The target is a glutaredoxin-like protein from an unclassified Caudoviricetes virus, and the binder is a nanobody of 122 residues.

Target sequence: MENTDNRYTLWTKEIGFCPKCMMAKQVLEANGVEFVERAIDSEENLAHLETFKSIGISSAPIITKGVTTDRLEVVSTGFEPDILAKL

Starting nanobody: QVQLQESGGGLVQPGGSLTLSCAASGYTSNLEGIGWFRQAPGKENEGVAAIDYVDDSITYADSVKGRFTISRDNAKDTVYLRMNSLKPEDTAIYYCASSAYDYSTRRKKDYWGQGTQVTVSS

Predicted structure:
Amino acid sequence: MENTDNRYTLWTKEIGFCPKCMMAKQVLEANGVEFVERAIDSEENLAHLETFKSIGISSAPIITKGVTTDRLEVVSTGFEPDILAKL
Amino acid sequence: QVQLQESGGGLVQPGGSLTLSCAASGYTSNLEGIGWFRQAPGKENEGVAAIDYVDDSITYADSVKGRFTISRDNAKDTVYLRMNSLKPEDTAIYYCASSAYDYSTRRKKDYWGQGTQVTVSS
């Protein structure tokens, strides 16, 4: 079973106000979507940040499926409530 | 640790004005900003206006630019949303929300108000 490949991650900011991050989190929680929250601007996530930058994504919120950078699927960027409602 | 309370909602005619208030209480010194959000029946939730306390930037949704103004009174821990030239499509429940970083858990904690109804109808 590939439990880590099915896990959603909500990437937020550790520093600074992110209203769209708050909206995304609220929608995920309201729809019962299981996810972990991680800060894209934290030092332990530098490899993930560089990966997102390499594909043109530089700001939170980001929602991904999977746990490793080589198996990471970007599900949503910004606040995309239609996508979040179907997870 | 933080409570947010909205006030100032009500019924107003098209073209009218209202000012909403978001009063913060509790441990407010590390709040990162205040955002205003709204949800109308049958519509998606949307951000309306936000003020970031770290860099003092202010943002507005395109649908309210030029009509709504967000402002802050640091002495009272209160953020205002002044709404002018109101339209029927501004009818919604308006919420204020904030966040603060909790160093003990290394996670942000979100705070939401209970909402205040704004109705624009003749």

The site includes a target loop running from K13 to F17 and a helical surface bearing P19, M22, M23, K25 and Q26, with neighboring strands and loops around them. Numbering is sequential along each chain and follows no antibody scheme. All structures and binding effects here are inferred by computation, not observed. Each design is made from the best one so far, the baseline, and compared with it.

## Design 1: position 55

Q: What is the expected effect of D55->Y, in CDR2?

A: It is expected to enhance binding greatly. The aspartate has no lasting contact, whereas tyrosine rests against target I15 and G16, a plausible home for an aromatic ring. Elsewhere, binder V54 reaches target G16, binder E44 meets target P81, and binder N45 hydrogen-bonds to target Q26. This becomes the baseline.

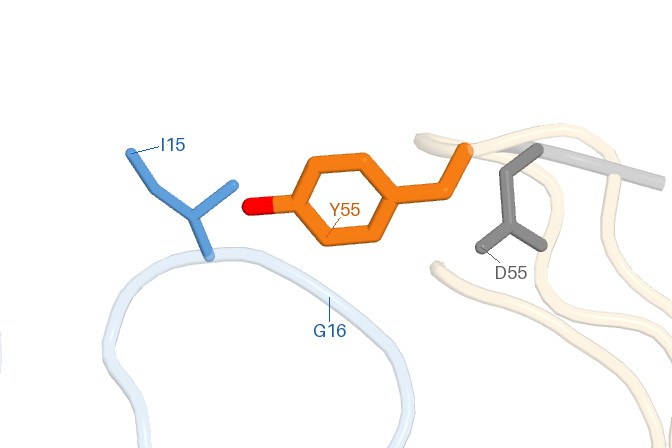
D55->Y beside target I15 and G16, with the old side chain gray, the new one orange and target residues blue. Each close-up shows one of several predicted models, with close polar atoms joined by dashes; only those that persist from model to model count as bonds in the text.

## Design 2: position 110

Q: Does D110->L, in CDR3, make the binder less effective?

A: Yes, it is predicted to be less effective. Aspartate touches target M22 and forms a salt bridge with target K25. Leucine touches both but cannot pair with the lysine's charge, which probably explains the loss. Binder Y101 also leaves target A39. We keep D110.

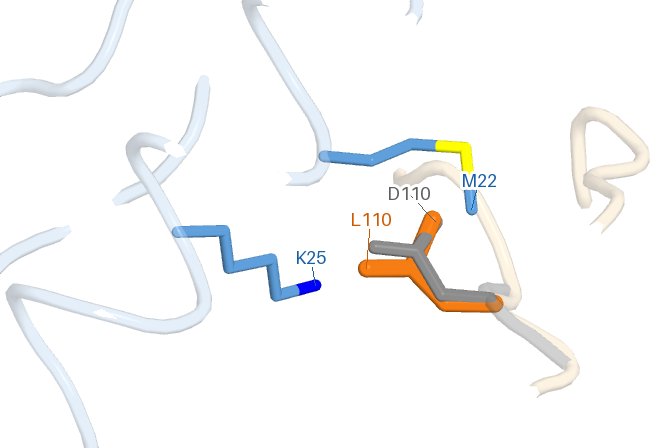
D110->L with target M22 and K25.

## Design 3: position 99

Q: Is the S99->L version, altered in CDR3, a better binder than the baseline?

A: No, it is predicted to be far poorer. Serine only grazes target F17 and M22, and with leucine the complex cannot be placed reliably. There may be too little room for a branched, larger side chain. S99 stays.

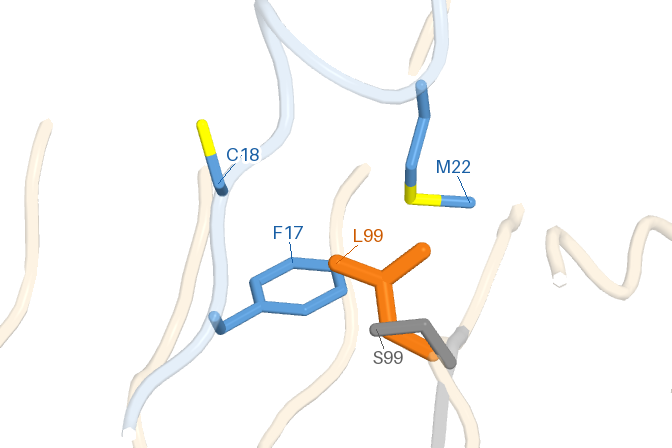
S99->L laid onto the earlier design's pose, with target F17, C18 and M22.

## Design 4: positions 106 and 110

Q: What should we expect from R106->H and D110->F together, both in CDR3?

A: They are expected to diminish binding greatly. Histidine gives up the arginine's salt bridge to target E44. Phenylalanine lies against target C21, M22 and K25 but forfeits the salt bridge to K25, and the backbone of binder K108 loses its hydrogen bonds to target K25 and E37. Lost polar pairing may outweigh the added packing, though we cannot divide the blame. Neither mutation is kept.

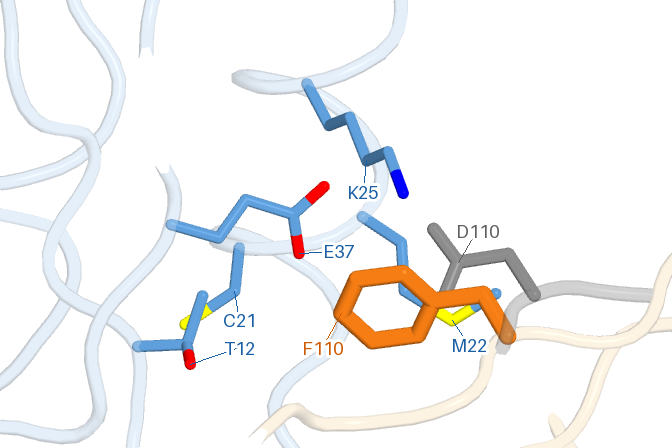
D110->F with target T12, C21, M22, K25 and E37.

## Design 5: position 33

Q: Does G33->M, in CDR1, weaken the binder?

A: Yes, predicted binding is far weaker. Glycine sits at the edge of contact with target F17, and the methionine version yields no trustworthy arrangement. A long side chain may crowd this close approach. We keep G33.

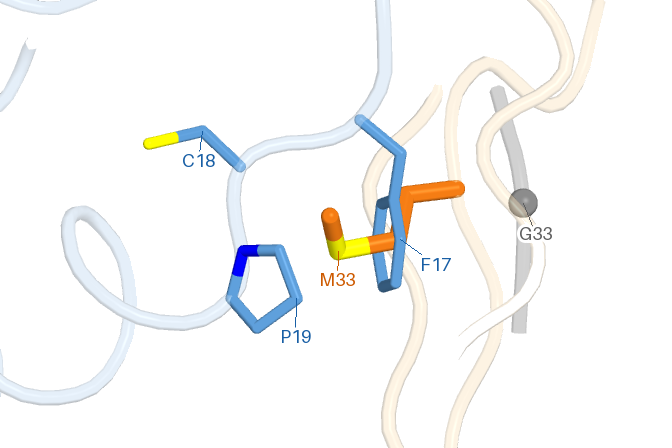
G33->M laid onto the earlier design's pose, with target F17, C18 and P19.

## Design 6: position 55

Q: Does the Y55->N version bind better than the baseline?

A: No, it is modelled as a far poorer binder. Asparagine does not maintain the tyrosine's contacts with target I15 and G16. Its CDR2 neighbors suffer too: A50 and V54 lose their packing on the target loop, and D52 loses a hydrogen bond to the backbone of target F17. The ring seems to help seat this whole stretch, and Y55 stays.

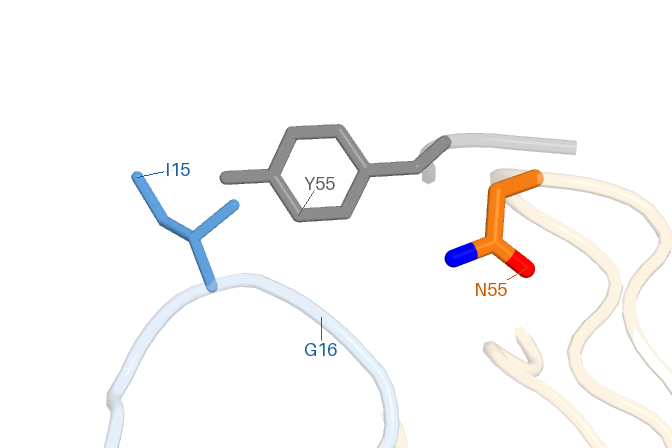
Y55->N with target I15 and G16.

## Design 7: position 55

Q: What is the expected effect of Y55->H?

A: It is expected to leave binding about the same. Histidine keeps the contact with target I15, though not G16. Since aspartate and asparagine both fare much worse, a flat ring against that isoleucine appears to be what matters. The baseline retains tyrosine.

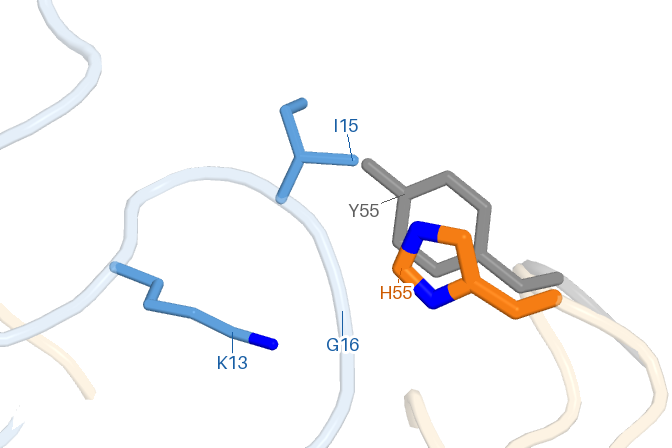
Y55->H with target K13, I15 and G16.

## Design 8: positions 32 and 35

Q: Do E32->L and G35->Y, both in CDR1, make the binder less effective?

A: Yes, far less effective in the prediction. Leucine keeps the glutamate's contact with target F17 but loses G16. Where glycine only brushes target F17, tyrosine presses on target F17, P19 and M23. Meanwhile binder F37 loses target P19, and binder A50 and D52 lose interactions with target F17. The new ring may displace these neighbors, but the mutations are not separated here. Both are dropped.

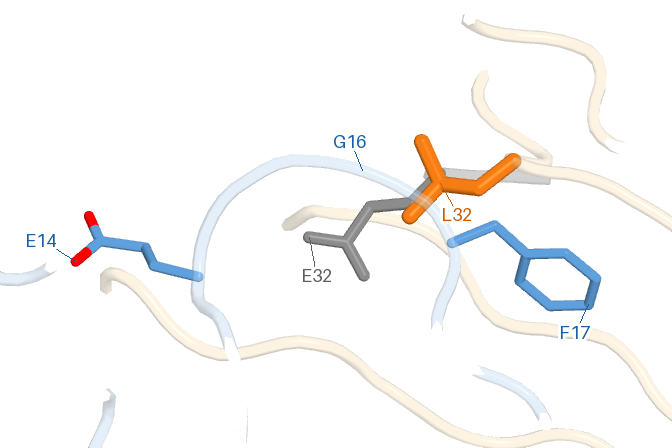
E32->L with target E14, G16 and F17.

## Design 9: position 34

Q: Is the I34->F version, changed in CDR1, a better binder than the baseline?

A: No, they are predicted to be on par. Either residue scarcely reaches target F17, so the ring seems to add little. That target residue gains a contact with binder S99 and loses one with binder E32. I34 stays.

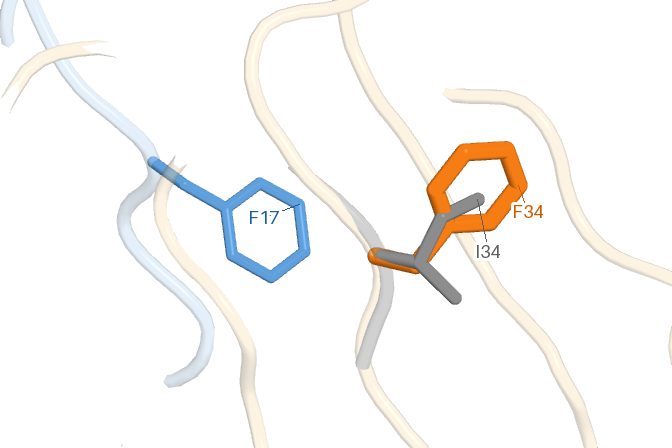
I34->F with target F17.

## Design 10: position 98

Q: How is S98->H, in CDR3, expected to affect binding?

A: It is expected to diminish binding. Serine and histidine both merely skim target F17 and M22, so the cost may be indirect: binder E32, Y101 and Y103 lose their packing against target F17, A39 and E14, respectively. We keep S98.

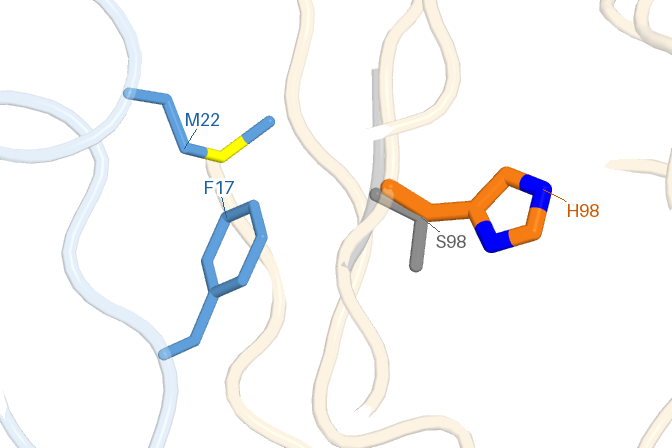
S98->H with target F17 and M22.

## Design 11: position 32

Q: Does E32->Q, in CDR1, render the binder less effective?

A: No, it is predicted to be more effective. Glutamate lies against target G16 and F17. Glutamine keeps the G16 contact and hydrogen-bonds to the backbone of target E14. Its amide can donate a hydrogen bond, which a charged carboxylate cannot, and removing a negative charge near that acidic target residue may also help. Q32 joins Y55 in the baseline.

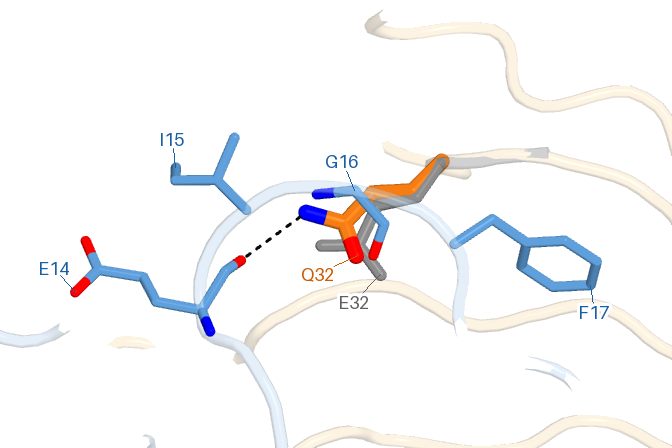
E32->Q with target E14, I15, G16 and F17.

## Design 12: position 35

Q: Is the G35->K version a better binder than the baseline?

A: No, it is computed to be far poorer. Lysine reaches from CDR1 onto target F17 and P19, where glycine makes almost no contact. But the binder's framework loses ground: F37, E44 and N45 give up interactions with target P19, P81 and Q26, respectively. As in the design carrying tyrosine here, bulk appears to disrupt existing contacts. G35 stays.

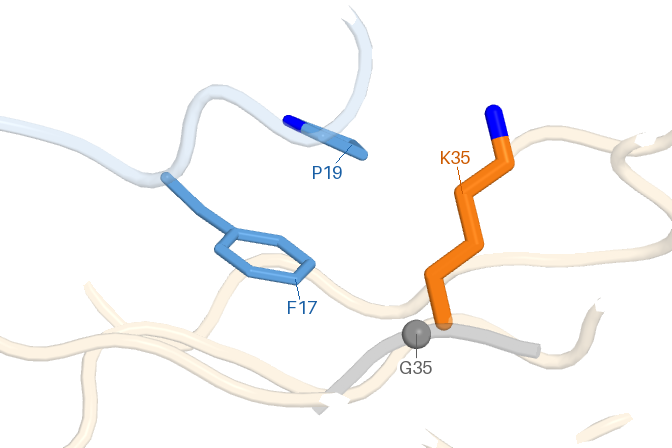
G35->K with target F17 and P19.

## Design 13: positions 97 and 108

Q: What is the expected effect of A97->G with K108->N, both in CDR3?

A: They are expected to enhance binding. Position 97 remains marginal to target F17 and M22. Asparagine 108 trades the lysine's packing on target K13 and its bond to the target G16 backbone for a hydrogen bond to target T12, while keeping the bonds to target K13, K25 and E37. Binder Q32 now bonds to the target G16 backbone, and binder Y101 to target S42. This rearranged network may explain the gain, but neither mutation earns the credit alone. Both enter the baseline.

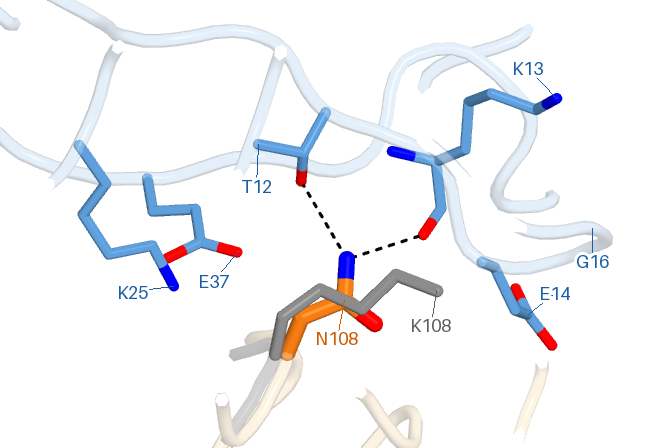
K108->N with target T12, K13, E14, G16, K25 and E37.

## Design 14: position 111

Q: Does Y111->N, in CDR3, weaken the binder?

A: Yes, predicted binding is weaker. Both residues are only just within reach of target M22, so their own contacts do not explain it. The loop may shift: binder Y101 leaves target A39 and S42 and bonds to target E14, while binder Y103 loses its bond there. We keep Y111.

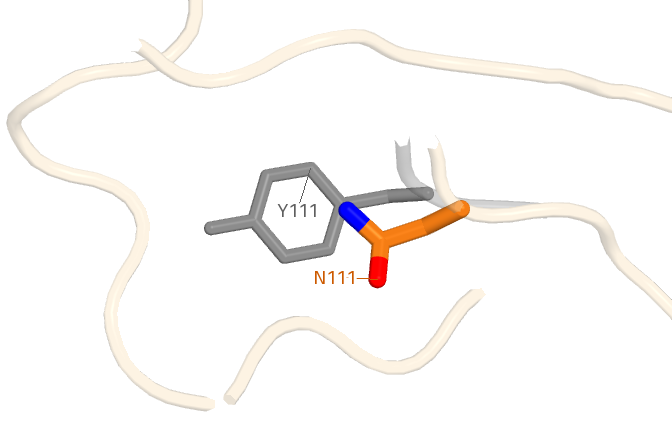
Y111->N, with no target residue close enough to be drawn.

## Design 15: positions 51 and 106

Q: Is the version with I51->V in CDR2 and R106->I in CDR3 better than the baseline?

A: No, their modelled binding is on par. Position 51 hardly meets target F17 either way. Isoleucine 106 loses the arginine's salt bridge to target E44, and binder Y101 loses its bond to target S42. These interactions may be dispensable, unless the valine compensates. Neither mutation is carried forward.

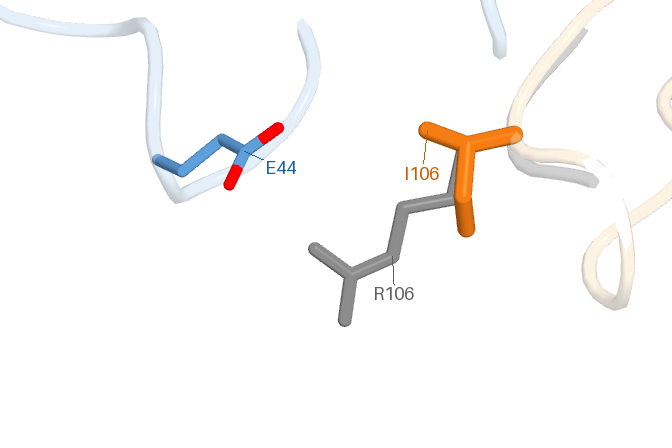
R106->I with target E44.

## Design 16: position 107

Q: What should we expect from R107->N, in CDR3?

A: It is expected to have essentially no effect. Arginine and asparagine both rest against target E37, which suggests that this contact does not depend on a positive charge. R107 stays.

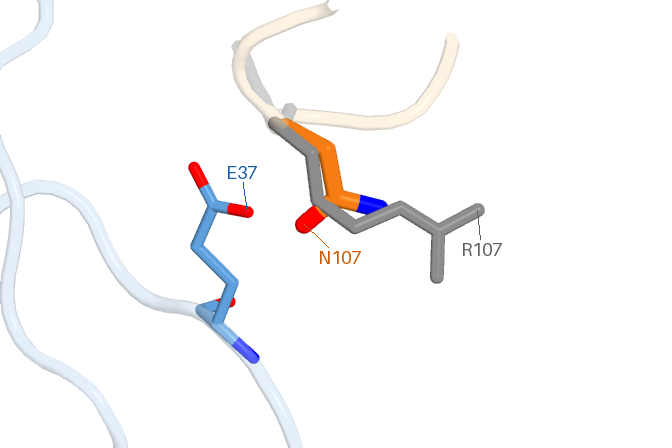
R107->N with target E37.

## Design 17: position 33

Q: Does G33->K, in CDR1, make the binder less effective?

A: Yes, it is predicted to be far less effective. Replacing the glycine that skirts target F17 again leaves no dependable model of the complex. Charged lysine and nonpolar methionine fare alike, pointing to size or backbone geometry as the likely problem. We keep G33.

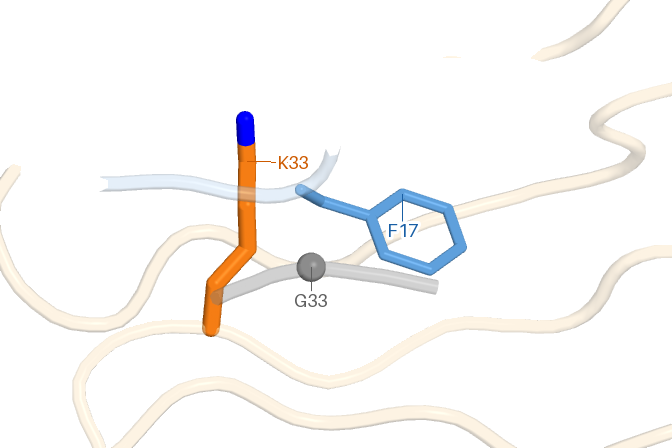
G33->K laid onto the earlier design's pose, with target F17.

## Design 18: position 103

Q: Is the Y103->Q version, altered in CDR3, a better binder than the baseline?

A: No, the two are predicted to be on par. Glutamine preserves the tyrosine's hydrogen bond to target E14 without its packing, so the ring seems optional. Y103 stays.

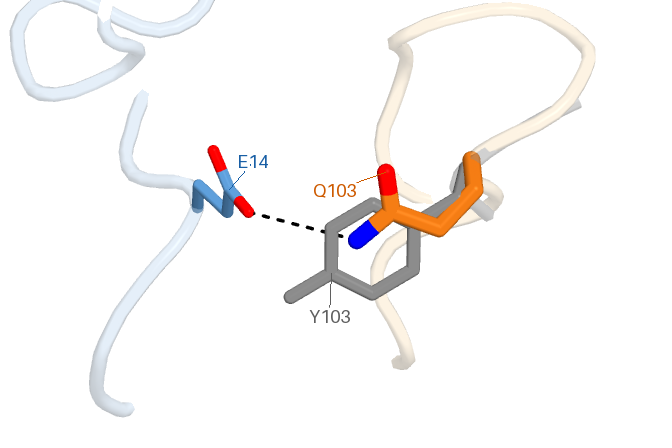
Y103->Q with target E14.

## What this target asks of a binder

The best design carries E32->Q, D55->Y, A97->G and K108->N, and is predicted to bind far better than the starting nanobody, with a confidently modelled interface.

Final nanobody: QVQLQESGGGLVQPGGSLTLSCAASGYTSNLQGIGWFRQAPGKENEGVAAIDYVYDSITYADSVKGRFTISRDNAKDTVYLRMNSLKPEDTAIYYCGSSAYDYSTRRNKDYWGQGTQVTVSS

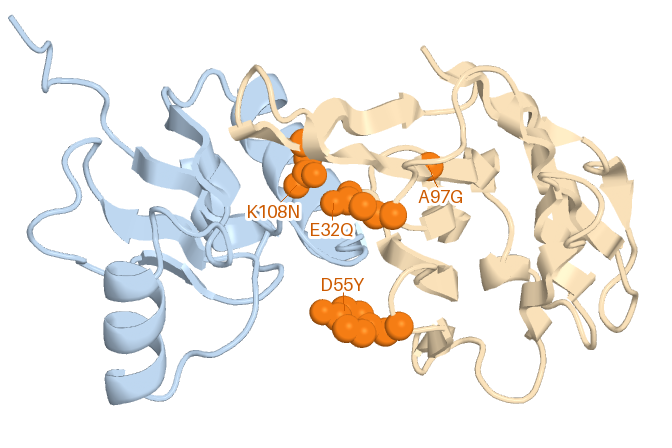
The whole final complex, with the target pale blue, the binder pale orange and the side chains that differ from the start as orange spheres.

The predictions favor a binder that wraps the target's K13 to F17 loop. That means a ring at binder position 55, tyrosine or histidine, against target I15, and a neutral amide at 32 that can hydrogen-bond to the loop's backbone, with binder A50, D52 and V54 alongside. Asparagine at 108, bonded to target T12, is favored in combination with glycine at 97.

On the helical surface, the predictions favor aspartate at binder position 110, paired with target K25, over a hydrophobic replacement. The binder's framework F37 and W112 cover target P19, M22 and M23, although neither is tested by mutation. Binder positions 34, 103 and 107 tolerate the substitutions tried, as do 51 and 106 together.

The main thing to avoid is added bulk at the small binder residues facing target F17: the predictions favor glycine at 33 and 35 and serine at 98 and 99. They also favor keeping binder Y111. A residue that makes little contact is not necessarily free to change, because it may be what lets its neighbors reach the target.